The target was an ACT domain-containing protein from Paraburkholderia.

Target sequence: MLQSTATPATVAPRGLRSPASSAPSAPVRVPLVTLDVTVPGTSSTTGRRALQAALGKNLRLYVVTIDKRNERITFRVEVISRTLDEVIGALARALDRAILGRAVESVIRQPRDFSLGR

Starting nanobody (both chains numbered sequentially): QVQLVESGGGLVQPGRSLRLSCAASGYTFSSYAMAWYRQAPGKQRELVASINSGGGPIYADSVKGRFTISRDNGKNTVYLQMNSLKPEDTAVYYCNVASSGYWGQGTQVTVSS

Co-folded model of the target and the binder:
């Protein structure tokens, strides 16, 4: 029984990135976008799900108020590694009848292991 | 190529109204959310209002109850009706296709006595 034959590899070394990058990275500076978002309803679970679907990862949410009388819930939203325009555009696409507070874009140092607002 | 042309700005007294228009071309207008932003000198650009493809609006807290966003998909146009204008509404107003890099040239709104 003959061994399986190997066709000569035609793979060239492909360093889309530098092949010699091995130094530990310094902490990076990334954008942080913070704003309050008020949505219809009083369910924090439903509101969190909608915001997570709109904004994806790198999102932290806090419930600020639940106004049962007017059926509005306000979240404090913190997004890293997204620009202001990206965050607002995602919310505009995904939400209906929302009220946005003033958005603030700042820059934070992100250590190699991410920890936002701890 | 995407083109957005804002119009309808001007100089008005406090308490008056203006209606801004944004004529869009070069893409399937009805499939995208549209937004109005504004930028006053020395300030960051801020969202004023947006409207999703199904007509659902979002407003900045500072304009809720005074401004109304609407769209006419037949005319590829988004509107911003601005009522009860205040001096703090003074800014260049920009139309934008949401989540895109496509911006109009802007139209100046000045609210002054």

Structures and effects on binding were all computed predictions, and none was measured.

The first mutant, with I58R and Y59F in CDR2, scored far below the starting design, which remained the reference. Binder I58 had lain against target L95, A98 and L100, while Y59 made backbone hydrogen bonds to the latter two. The mutant had no reliable pose, plausibly because arginine brought charge into a hydrophobic patch, although neither swap was tested alone.

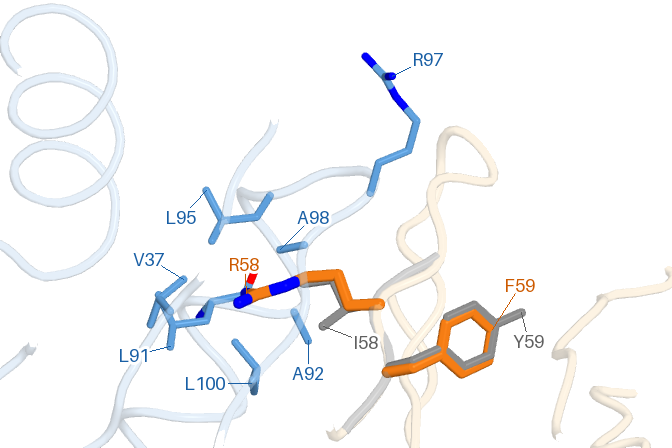
I58R and Y59F overlaid on the earlier pose near target L95, A98 and L100, with old side chains gray, new ones orange and target residues blue. Here and below, any dashes link polar atoms that lie close in one sampled model; the description keeps to bonds found in a majority of the models.

Combining G56T, A98G and S99T also gave a far inferior score. Binder G56 and A98 had only grazed the target, whereas S99 had hydrogen-bonded to target R93 and the G89 backbone. The mutant could not be placed confidently, leaving the cause unresolved.

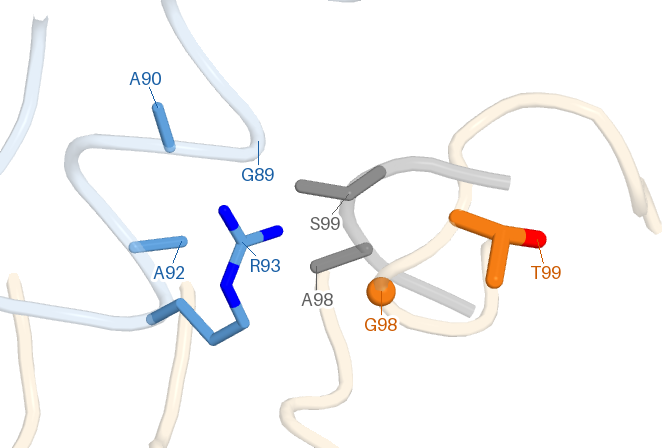
S99T and A98G overlaid on the earlier pose near target G89, A92 and R93.

With A33D and S99G, the score fell far below the reference. Binder A33, in CDR1, had rested on target R93. Aspartate might have paired with that arginine, but no dependable pose emerged.

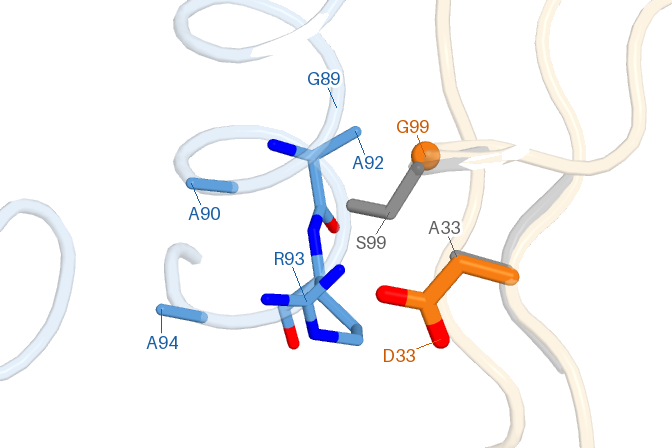
S99G and A33D overlaid on the earlier pose near target G89, A92 and R93.

The mutant carrying S53D and S99G scored far above the reference and replaced it. Binder position 53 made no stable contact before or after. G99 gave up the serine's hydrogen bonds and only brushed target D85, G89 and R93, while binder I58 gained target L91. Removing the side chain may have let the nanobody settle closer, but credit belonged to the pair. The result also cast suspicion on A33D in the preceding mutant.

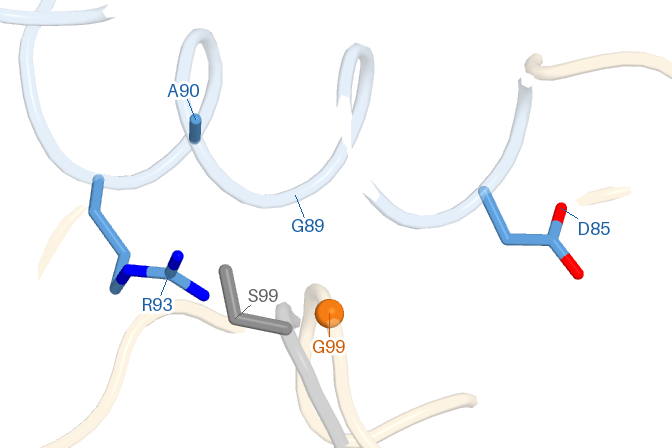
S99G with target D85, G89 and R93.

P57G left the score essentially level, and the reference was kept. The backbone hydrogen bond from this CDR2 position shifted from target R97 to D96, and binder N52 also bonded to D96. Proline thus appeared dispensable for a contact made through the main chain.

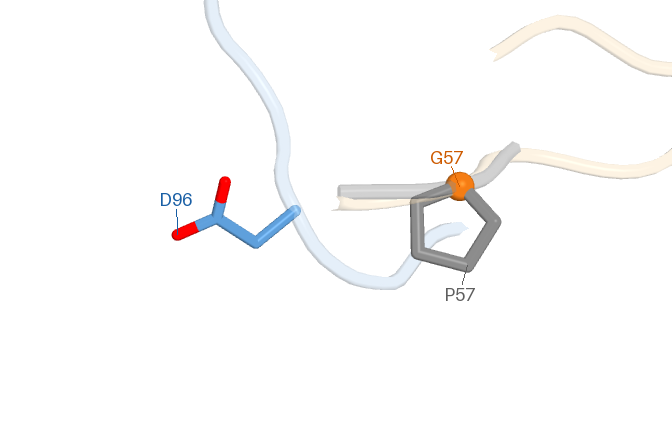
P57G beside target D96, with the old binder overlaid on the new pose.

Together, A33L, G56H and Y59R were far inferior by the score. Binder A33 had sat against target A92 and R93, G56 near L95 and D96, and Y59 along A98 and L100. No credible pose remained; crowding at the two formerly small residues was one possible cause.

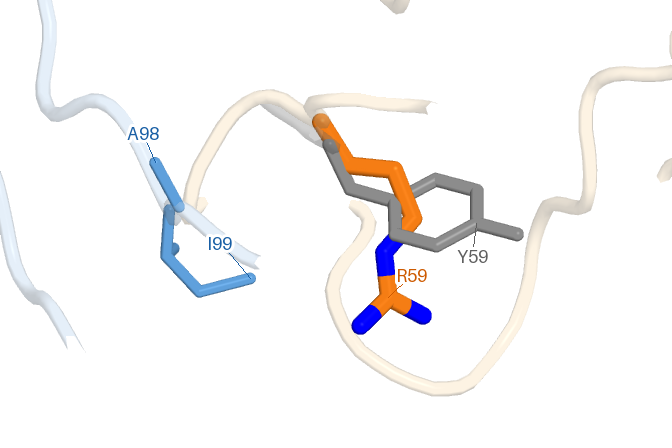
Y59R with target A98 and I99.

G56K scored below the reference. The lysine leaned on target D96, an apparently favorable charge pairing, but binder N52 lost its hydrogen bond to the target L95 backbone.

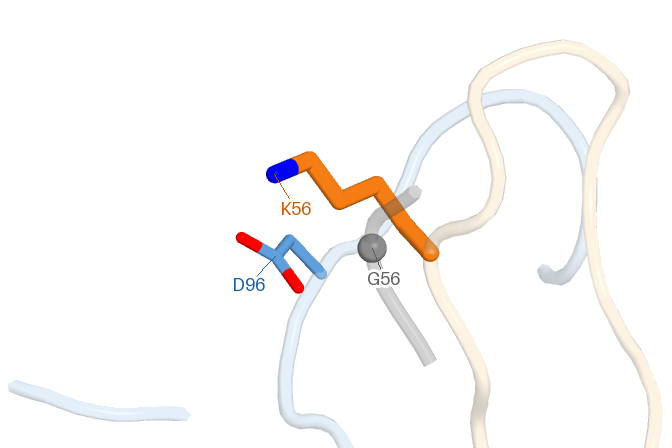
G56K beside target D96.

G56L was likewise inferior by the score. Leucine also met target D96, and binder residues 99 to 101 gained backbone hydrogen bonds to target D85. However, the bond from binder N52 to target L95 disappeared again, as did the contacts of binder A33 with target R93 and binder P57 with target R97. Since charged and nonpolar side chains broke the same bond, the loop probably needed glycine's small size or flexibility.

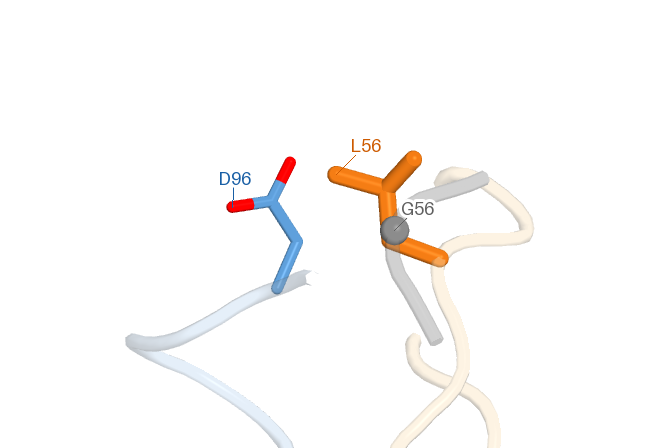
G56L beside target D96.

Pairing A33N with P57T lowered the score. Binder T57 kept the backbone bond to target R97 and added one to D96, but N33 barely reached target A92 and R93, where alanine had packed. That loosening may have outweighed the added bond.

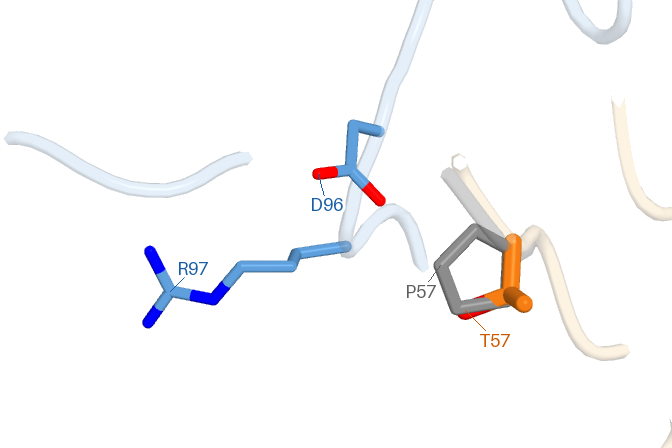
P57T with target D96 and R97.

The P57E and I58G mutant scored far below the reference. Binder P57 had bonded to the target R97 backbone, and I58 had covered target L91, L95, A98 and L100. No trustworthy pose was found, most likely because glycine removed this hydrophobic anchor, although the glutamate may have contributed.

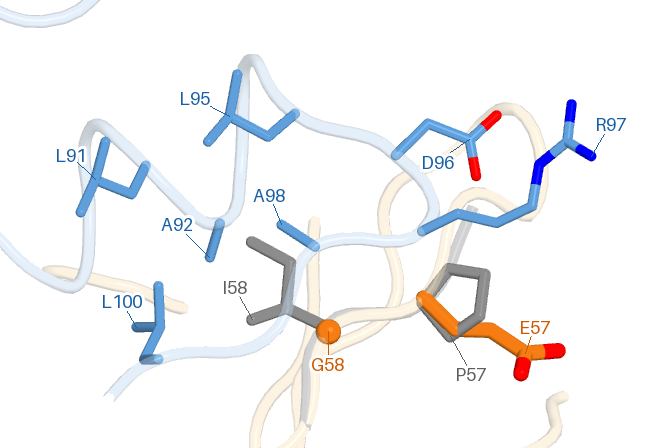
I58G and P57E overlaid on the earlier pose near target L91, L95, R97 and L100.

Y32S proved superior by the score and was carried forward in the reference. Neither tyrosine nor serine at this CDR1 position touched the target consistently, so the contacts did not explain the gain.

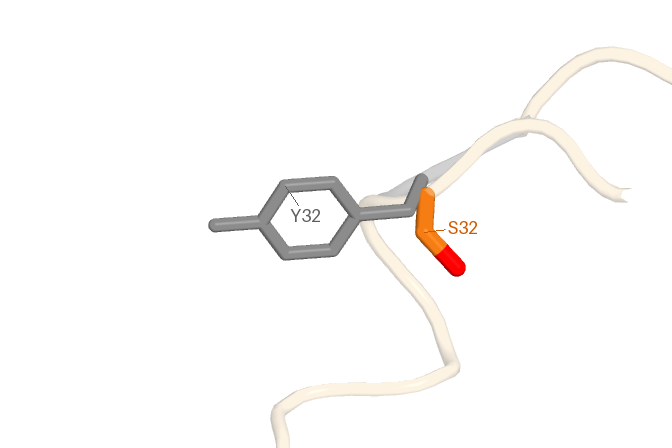
Y32S, with no target residue close enough to be drawn.

A mutant with A33S and I58L came in below the new reference. Binder S33 retained target R93 but lost A92, while L58 retained target L91, A98 and L100 but lost L95. The hydrogen bond from binder N52 to target L95 was also gone.

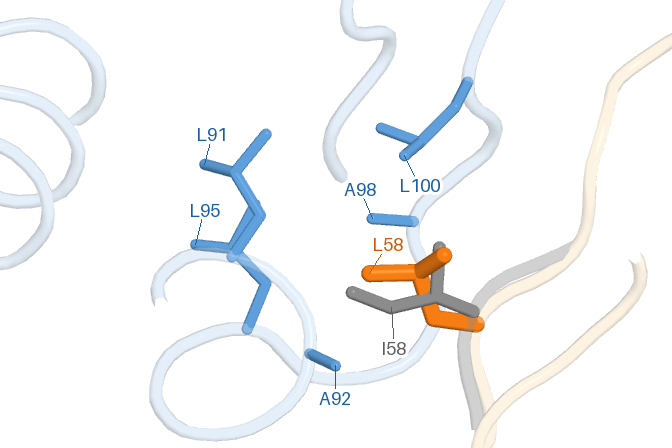
I58L, in the double mutant, among target L91, L95, A98 and L100.

I58L alone scored on a par with the reference and was not adopted. Leucine again lost target L95 but held the rest of the patch, suggesting that a similar aliphatic side chain sufficed. By comparison, the preceding decline pointed to A33S, at least in combination with leucine.

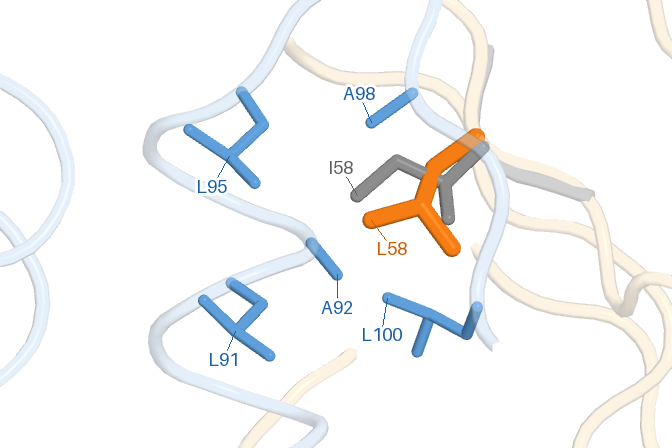
I58L among target L91, L95, A98 and L100.

Introducing A33Y and S50F produced a far inferior score. Both small binder residues had packed against target A92 on the helix, and the mutant had no convincing pose. Two aromatic rings were probably too bulky for that space.

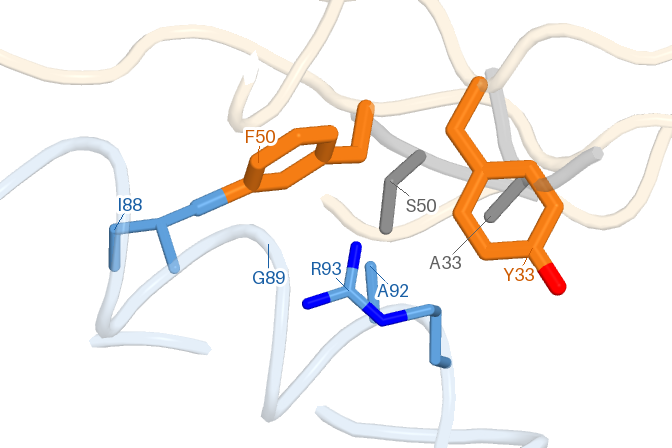
A33Y and S50F with target I88, G89, A92 and R93.

The swaps N52E, P57Y and Y59R put the score far below the reference. Binder residues 57 and 59 kept their backbone bonds, but E52 lost asparagine's contact with target R93 and its bond to the L95 backbone. Binder A33 also left the helix, and I58 lost target L91. Glutamate cannot donate a hydrogen bond to a backbone carbonyl as asparagine can, which may explain part of the decline.

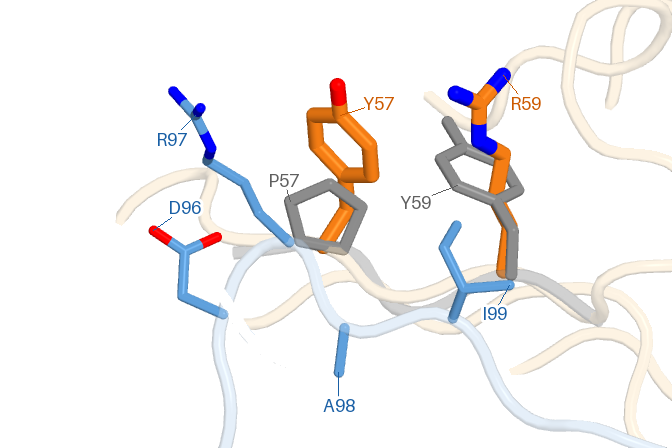
P57Y and Y59R with target D96, R97, A98 and I99.

The mutant combining A33N, P57T and A98I scored above the reference and succeeded it. In CDR3, binder I98 packed on target G89, replacing alanine's backbone bond to R93. Binder T57 bonded to target D96, R97 and A98, and N52 gained bonds to the backbone of target A92 and R93. Binder N33 only skimmed R93, while binder L47 and S50 lost target L100 and A92, respectively. Because A33N with P57T had scored lower earlier, isoleucine covering the exposed helix surface at glycine was the likely difference, although Y32S was now present too.

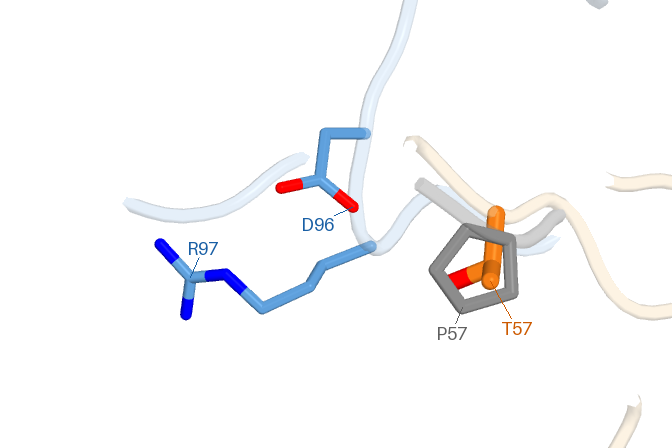
P57T with target D96 and R97.

This mutant was the best overall and scored far above the start, with a confidently predicted interface. It carried Y32S, A33N, S53D, P57T, A98I and S99G.

Final sequence: QVQLVESGGGLVQPGRSLRLSCAASGYTFSSSNMAWYRQAPGKQRELVASINDGGGTIYADSVKGRFTISRDNGKNTVYLQMNSLKPEDTAVYYCNVIGSGYWGQGTQVTVSS

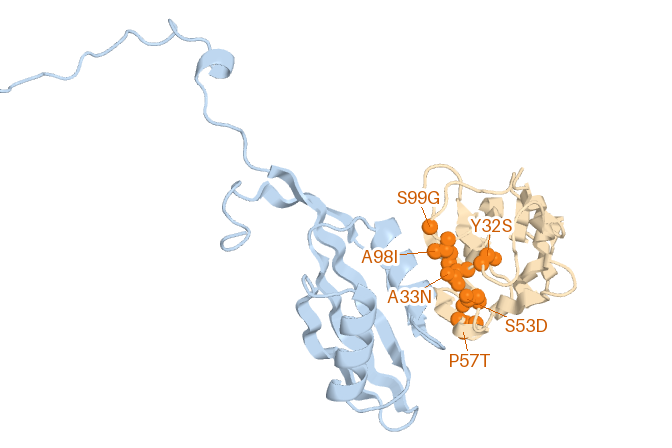
The final complex, with the target pale blue, the binder pale orange and side chains differing from the start as orange spheres.

The predictions favored a binder that paired its CDR2 backbone with target residues 96 to 100 and covered the neighboring helix. An aliphatic residue at binder position 58, isoleucine or leucine, suited the patch around target L91, A98 and L100. Binder N52 supplied hydrogen bonds to the backbone of target A92, R93 and L95, and glycine was preferred at binder position 56. Binder T57, Y59 and D61 carried the backbone pairing, with binder D61 and K64 resting on target I99 and binder L47 on target I88. In CDR3, the predictions favored I98 against target G89, followed by G99, though neither was tested alone. Binder S32 and D53 belonged to higher-scoring designs without making steady contact.

The predictions disfavored lysine or leucine at binder position 56. They also disfavored combinations containing arginine or glycine at 58, glutamate at 52, arginine at 59, bulk at 33 or 50, or aspartate or serine at 33.